Fitting a nanobody to a nucleotidyltransferase domain protein

A protein surface that mixes charged and oily side chains poses a chemical problem: a binder has to cover the oily ones without stranding any charge away from water or a partner. The surface here belonged to a nucleotidyltransferase domain-containing protein from Thermodesulfobacteriota.

The target sequence: MVSFEEVRRRLSPVWEAFPEVKFAYLFGSQASGQAGPLSDIDLAVYLEPYSHRRFLELYAACLRALKRDKMDLVVLNRAENLILLENIIREGKLLLERDRGARFEFEVETLHLALDFREMRRRILGR

The starting nanobody, 126 residues long: QVQLVESGGGLVQAGGSLRLSCAASGRTSSIYLMGWFRQAPGKEREIVGAIYSKLPAEYYADSVRGRVTISRDYAQNTVYLQMNSLKPEDTAVYYCAARSRGSYSGFVNADKVDYWGQGTQVTVSS

This is the structural model for those sequences.
């Protein structure tokens, strides 16, 4: 039901209230642009500085803007799942980019770590 | 040991174009980022742009965005900087830069660069 362009439009006021969001992606099934219910909206944000209180406020603000009672919100610079992060970078759609240098450095670091992790796994497991 | 050799600098009229080349030699298999910095007279060395070797990911500084393109010849370990619509403000020494393994971060900041070229002068006349 809700397109990428609609998600981007609805979240624009949220970004103005949260300058600590340096960049953000829409990922998961909604990133494909398919129409459907918003029950599976997946957002990823880079928060600098990070505060748990501000994260909760951001989550609530996003729910209100998207007219949802739940969603997934990943904090890119605190997540530990490299496979998830790699998928967000490769397949997600960019919603916001305030700091192009920070995004580039994050993507390079994440993709490089993911490549090294796969190489290490291959050597240990023989695959 | 990585050596970077720039070429293609020179004098060009404002509005013109210029293509810089940087050939990497030595232990180049460890290089995952290459790019260009520049230093104008009286200014600090600043990034122009960078390219990640494993994927086609590129970065350009705001001052040159839309006017420059970085490309790479993987077979020759050569990186190019195509500059169009040149302005007198683009006058600077242009340095090839590379970052090797040992850190996973990029090098938007000059102090993270592991290898520098000698530099090539670009002069844009009005």
């Amino acid at each position: 039901m809700v397109s990428f362009e609609e998600v981007r439009r609805r979240l624009s006021p949220v970004w103005e209230a949260f300058p600590e969001v340096k960049f953000a992606y829409l990922f998961g099934s909604q990133a494909s642009g398919q129409a459907g219910p918003l029950s599976d909206i997946d957002l990823a944000v880079y928060l600098e500085p990070y505060s748990h209180r501000r994260f909760l406020e951001l989550y609530a603000a996003c729910l209100r803007a998207l007219k949802r009672d739940k969603m997934d919100l990943v904090v890119l610079n605190r997540a530990e799942n490299l496979i998830l992060l790699e998928n967000i970078i490769r397949e997600g759609k960019l919603l916001l980019e305030r700091d192009r240098g920070a995004r580039f450095e994050f993507e390079v670091e994440t993709l490089h770590l993911a490549l090294d992790f796969r190489e290490m796994r291959r050597r240990i497991l023989g695959r | 040991q990585v050596q970077l050799v720039e070429s293609g600098g020179g004098l060009v009229q404002a509005g013109g174009s210029l293509r810089l080349s940087c050939a990497a030699s030595g232990r180049t298999s460890s290089i995952y980022l290459m790019g260009w910095f520049r230093q104008a007279p009286g200014k600090e060395r600043e990034i122009v742009g960078a390219i990640y070797s494993k994927l086609p990911a590129e970065y350009y500084a705001d001052s040159v965005r839309g006017r420059v393109t970085i490309s790479r010849d993987y077979a020759q370990n050569t990186v190019y900087l195509q500059m169009n619509s040149l302005k007198p403000e683009d006058t600077a020494v242009y340095y090839c830069a590379a970052r090797s393994r040992g850190s996973y971060s990029g090098f938007v900041n000059a102090d993270k660069v592991d290898y520098w070229g000698q530099g090539t002068q670009v002069t844009v006349s009005s």

Every structure here was computed, and every verdict on binding came from a prediction, not a measurement. Numbering runs sequentially along each chain, with no antibody scheme. At each step a script made mutations in the template, meaning the best nanobody so far.

The first step was L33->I/K54->F, in CDR1 and CDR2. The starting nanobody had no reliable docking position, so neither old residue had a known partner. The prediction was that this variant would bind more weakly than the template. It also failed to settle, leaving no contacts to explain why.

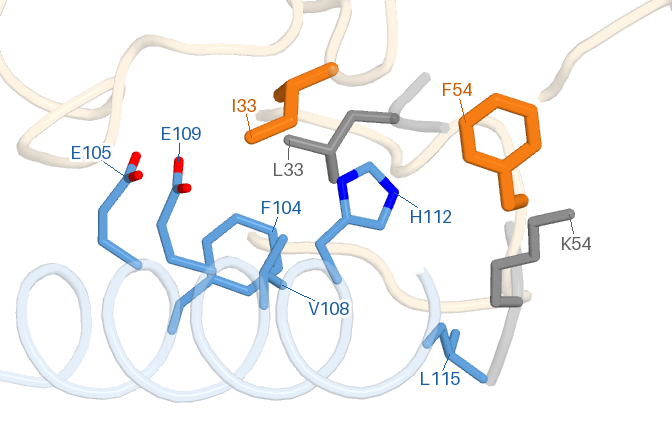
L33->I/K54->F near target F104, V108, H112 and L115, with old side chains gray, new ones orange and target residues blue. Only one of the repeated predictions is pictured each time, with dashes for its possible hydrogen bonds; the discussion ignores those that don't recur across predictions.

Next came Y52->V/A57->W in CDR2 together with G106->Y/V108->H in CDR3, again with no known contacts to lose. In a word, the prediction was worse. The placement remained uncertain, and no single mutation could be blamed.

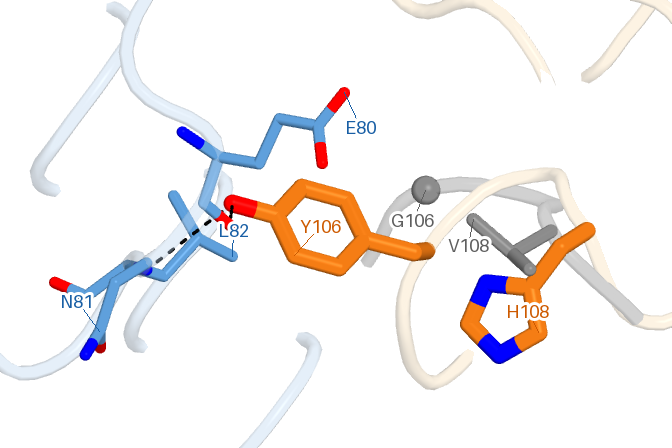
G106->Y/V108->H near target E80, N81 and L82, with the old binder laid onto the new pose.

A57->R/R101->P put a positive charge into CDR2 of the same unplaced template and took one out of CDR3. This binder showed a large gain in predicted affinity and became the template. It now docked on a helical face of the target, where its R57 formed a salt bridge with E107 and leaned on V108 and L111, while its P101 rested against H112. Arginine probably suited an acid flanked by oily residues, and proline may have stiffened the loop, but their shares could not be separated.

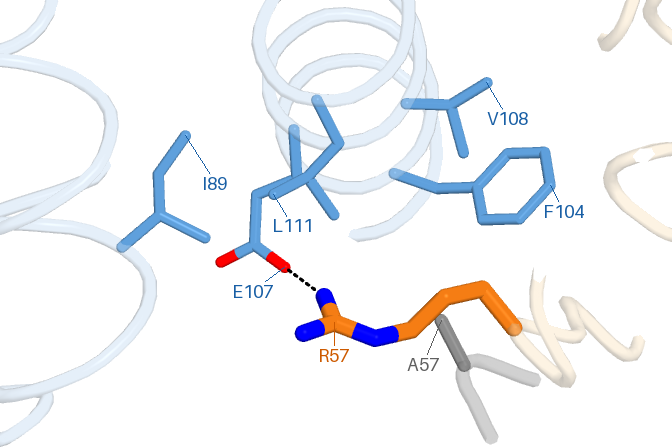
A57->R beside target E107, V108 and L111.

Y52->R/K54->E/R57->M/Y59->V recast CDR2. Besides the contacts of R57, Y52 had touched the target's V108 and H112, K54 its L115, and Y59 its R100, G101 and F104. Predicted binding trailed the template's by a wide margin. The pose shifted: binder R52 took over the bridge to target E107 but came close to the like-charged R103, and binder E54 paired with target R90. Binder Y60 and D62 lost their bonds to target R100. New salt bridges apparently could not pay for the rearrangement.

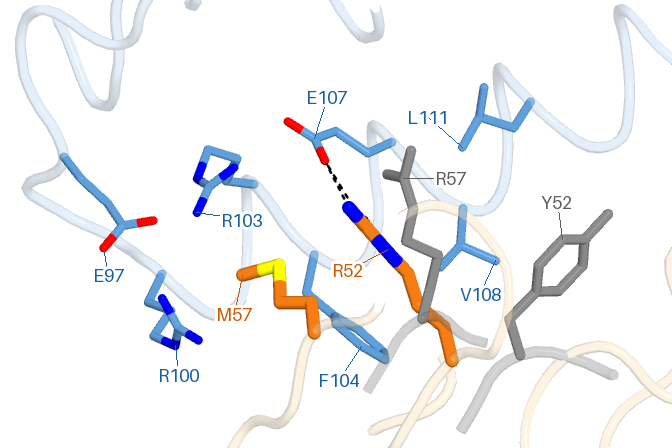
Y52->R/R57->M among target R100, R103, F104 and E107.

Y52->D/S103->T replaced the tyrosine that packed on target V108 and H112 and hydrogen-bonded to the latter, plus a CDR3 serine that grazed target E109. The variant showed essentially unchanged binding in the model, and the template stayed. Aspartate kept the tyrosine's contacts and threonine still only grazed, although binder K54 left target L115. The aromatic ring seemed dispensable here.

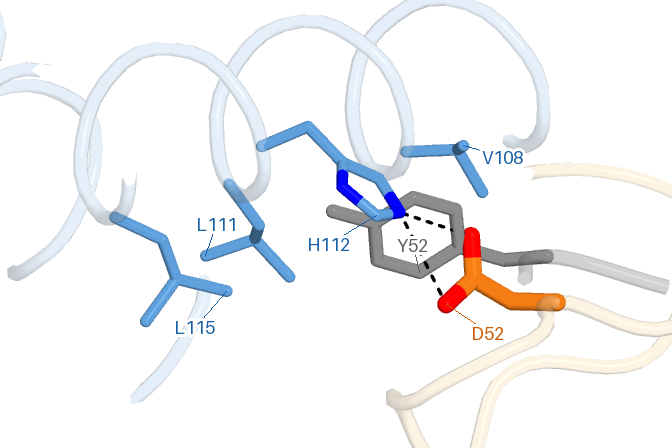
Y52->D beside target V108 and H112.

L55->R/E58->D altered two CDR2 residues, a leucine lying on target L111 and L115 and a glutamate that brushed target F104. This variant was expected to bind far more weakly than the template. It had no dependable pose at all. A charge on that leucine patch, near target R90, was a plausible cause, though the aspartate was not tested alone.

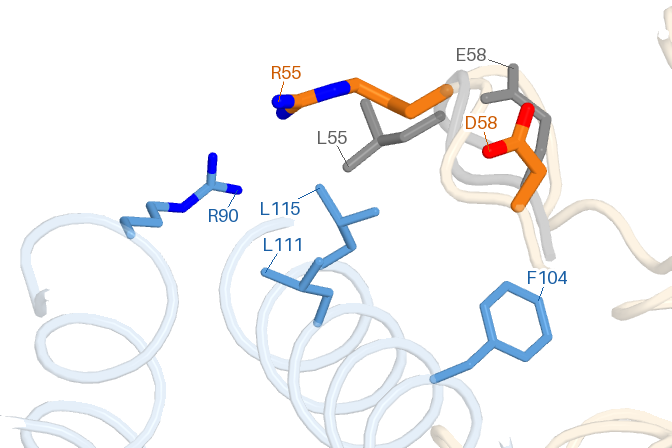
L55->R/E58->D laid onto the earlier pose, near target R90, F104, L111 and L115.

Y32->I/Y59->R removed two tyrosines, one in CDR1 against target V108 and H112, the other in CDR2 against target R100, G101 and F104. The computed verdict was much worse. Again the nanobody found no clear placement. Losing two broad rings may have been enough, and an arginine facing target R100 could have added repulsion.

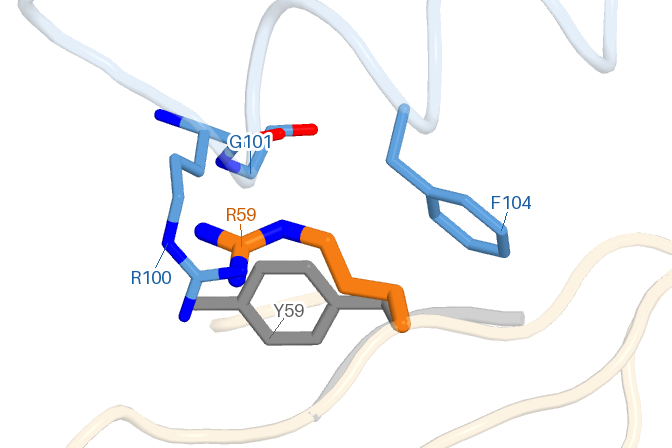
Y59->R laid onto the earlier pose, beside target R100, G101 and F104.

R57->K/V108->S changed the arginine bridging to target E107 and a CDR3 valine that touched target G101 and E105, bonding to the latter through the backbone. Predicted affinity showed no real change, so the template was kept. Lysine preserved the bridge, while serine made no lasting contact. Binder F107 moved onto target G101 and F104, perhaps compensating. Either long, positive side chain seemed to serve at 57.

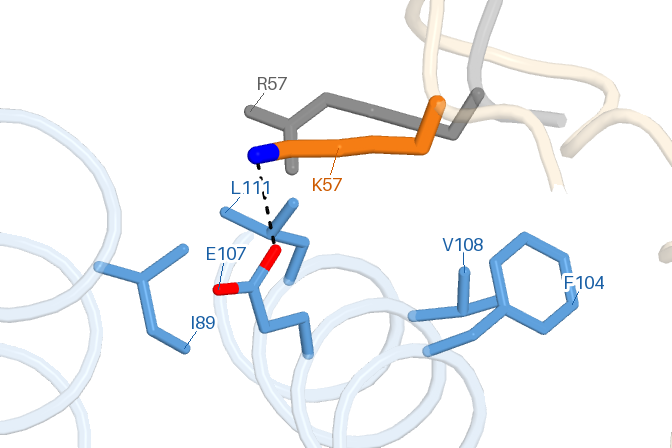
R57->K beside target E107 and L111.

A50->F/E58->M involved two CDR2 residues by target F104, the alanine packed against it and the glutamate hardly in contact. Modelled binding resembled the template's, and neither mutation was kept. Each new residue touched F104 much as its predecessor had, while binder F107 gained contacts and binder V108 lost some. Extra oily bulk here apparently bought nothing overall.

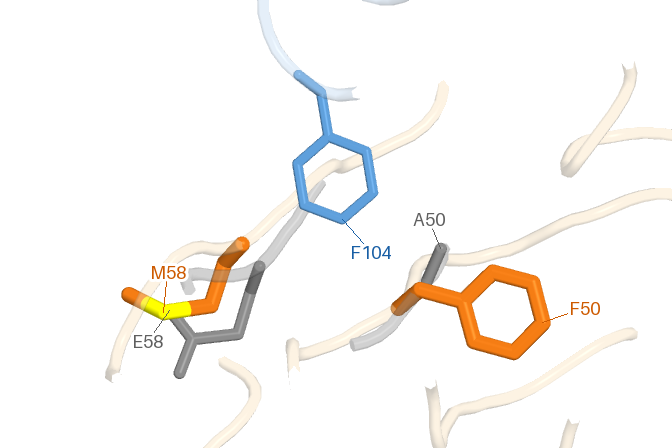
A50->F/E58->M around target F104.

L55->Y/V108->L enlarged the leucine on target L111 and L115 and the valine on target G101 and E105. The variant showed improved predicted binding and became the template. Its Y55 packed on target R90 and L111 and hydrogen-bonded to R118, while its L108 kept the valine's contacts and also reached target F104. Tyrosine plausibly suited a spot where leucine met arginines, offering a ring for packing and an uncharged polar tip. Either mutation, or both, could have supplied the gain.

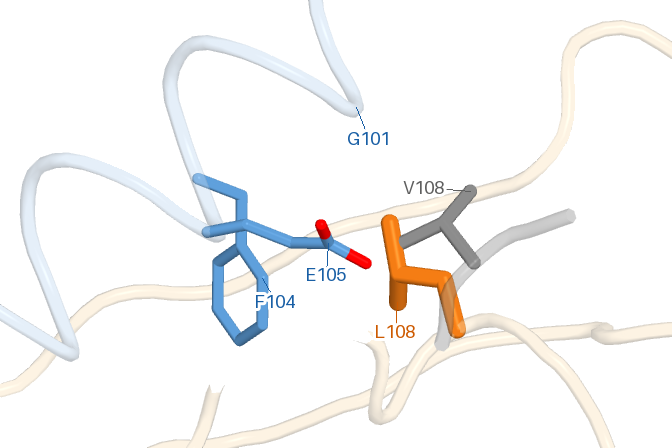
V108->L against target G101, F104 and E105.

Y52->H/S103->N returned to a tyrosine now lying on target V108 and L111 and a serine now hydrogen-bonded to target E109. The expectation was weaker binding than the template's. Histidine kept only target V108, asparagine held no stable contact, and binder Y104 lost its backbone bond to target E109. Since aspartate had been tolerated at 52 earlier, the lost bonds to E109 seemed the likelier cause.

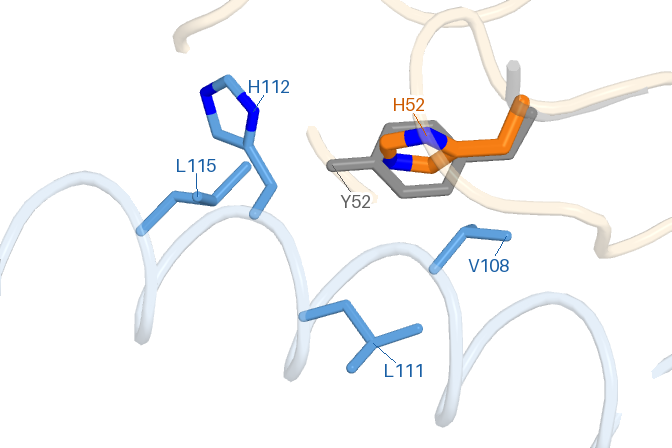
Y52->H near target V108, L111 and H112.

P56->D/S105->G/F107->W/N109->S made one change in CDR2 and three in CDR3. Binder P56 and N109 had no regular partner, while S105 skimmed target E109 and F107 skimmed target E105. Summed up in a word, the prediction was better, and this became the template. Binder W107 spread over target E105, V108, E109 and H112, with a backbone hydrogen bond to E105 and another hydrogen bond to E109. Binder G105 added a backbone bond to E109, while D56 and S109 stayed out of contact. Tryptophan's broad ring and glycine's flexibility probably let the loop lie closer, outweighing lost bonds to target R100, although no mutation was isolated.

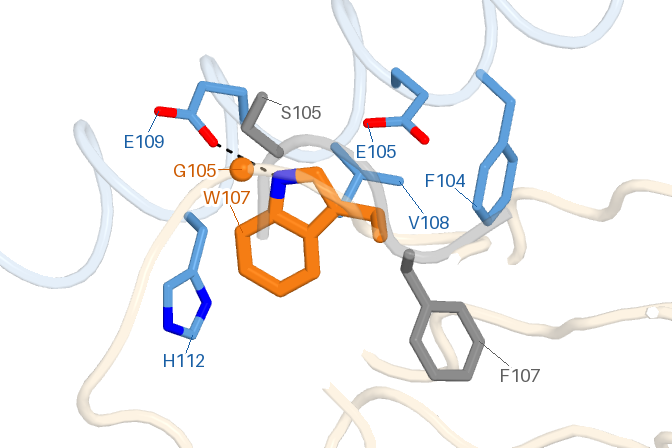
S105->G/F107->W along target E105, V108, E109 and H112.

E58->V/L108->R replaced the glutamate at the edge of target F104 and the leucine on target G101, F104 and E105. This binder suffered a large loss of predicted affinity. Valine remained marginal. Arginine gained a salt bridge to target E105 but gave up F104, binder G106 lost its backbone bond to E105, and binder W107 came off target E105 and V108. Serine had been tolerated at 108 in an earlier template, so the damage probably came from arginine unsettling its neighbours.

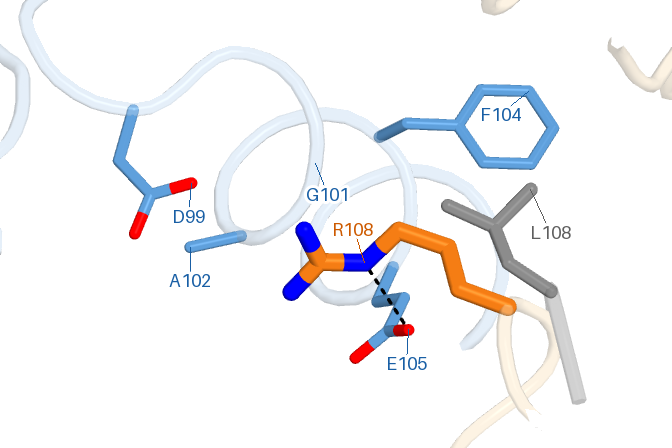
L108->R near target G101, F104 and E105.

R57->I/P101->L changed an arginine that now bridged to target E107, packed on F104 and bonded to the backbone of I89, and a proline with a backbone bond to target H112. Computed binding fell behind the template's. Isoleucine retained only the F104 packing, and leucine had no consistent contact. The loss of polar anchors in both loops was the likely reason.

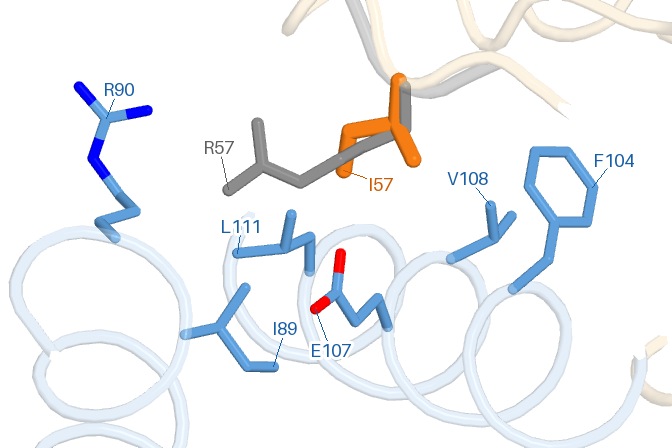
R57->I near target I89, F104 and E107.

P101->N/G106->S replaced two CDR3 residues that made backbone hydrogen bonds to target H112 and E105, respectively. The variant showed reduced binding in the prediction. Both new residues still bonded to those partners, but binder W107 lost its packing on target V108 and its bond to E109, and binder Y32 left target L115. Proline and glycine may have mattered chiefly for the loop shape they allowed.

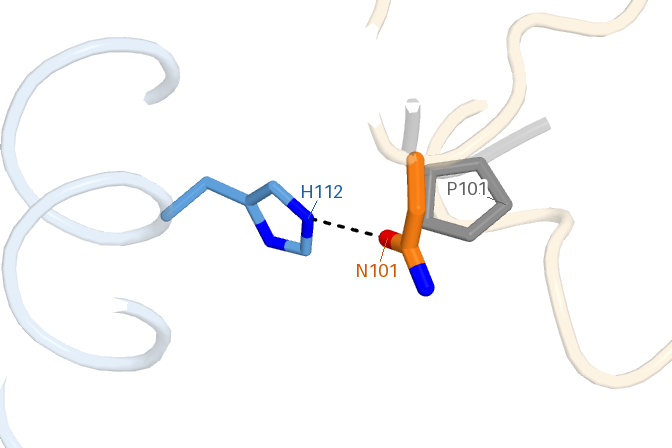
P101->N beside target H112.

The best design overall, predicted to bind far better than the start and with a confidently modelled interface, carried A57->R/R101->P, L55->Y/V108->L and P56->D/S105->G/F107->W/N109->S.

Its sequence: QVQLVESGGGLVQAGGSLRLSCAASGRTSSIYLMGWFRQAPGKEREIVGAIYSKYDREYYADSVRGRVTISRDYAQNTVYLQMNSLKPEDTAVYYCAARSPGSYGGWLSADKVDYWGQGTQVTVSS

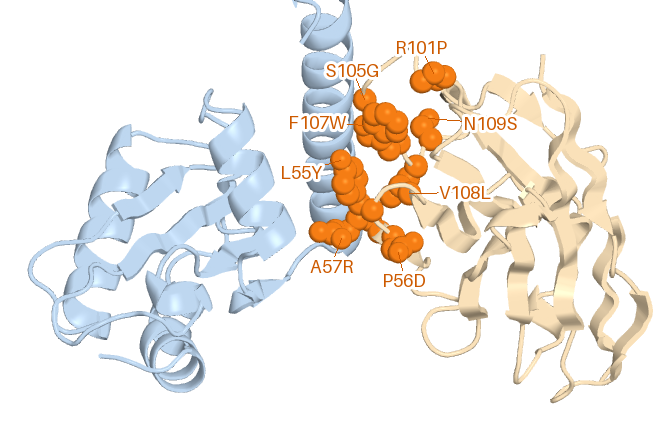
The final complex, with the target pale blue, the binder pale orange and side chains that differ from the start as orange spheres.

So what did this target want? The predictions favored covering its helical face from R100 to R118 with both CDR2 and CDR3. In CDR2, they favored a long positive side chain at 57 for target E107, tyrosine at 55 between target R90, L111 and R118, and tyrosine kept at 59 against target R100 and F104. In CDR3, they favored tryptophan at 107 across target E105 to H112 and leucine at 108 by target F104, with proline at 101 and glycines at 105 and 106 making backbone bonds. Binder Y32 on target L115, and Y104 reaching target L113 and D116, rounded out the contact.

The predictions went against variants with arginine at 55, 59 or 108, an oily replacement at 57, or a substitute for P101, though each came with other mutations. Above all, they did not favor a new salt bridge gained at the cost of the surrounding fit.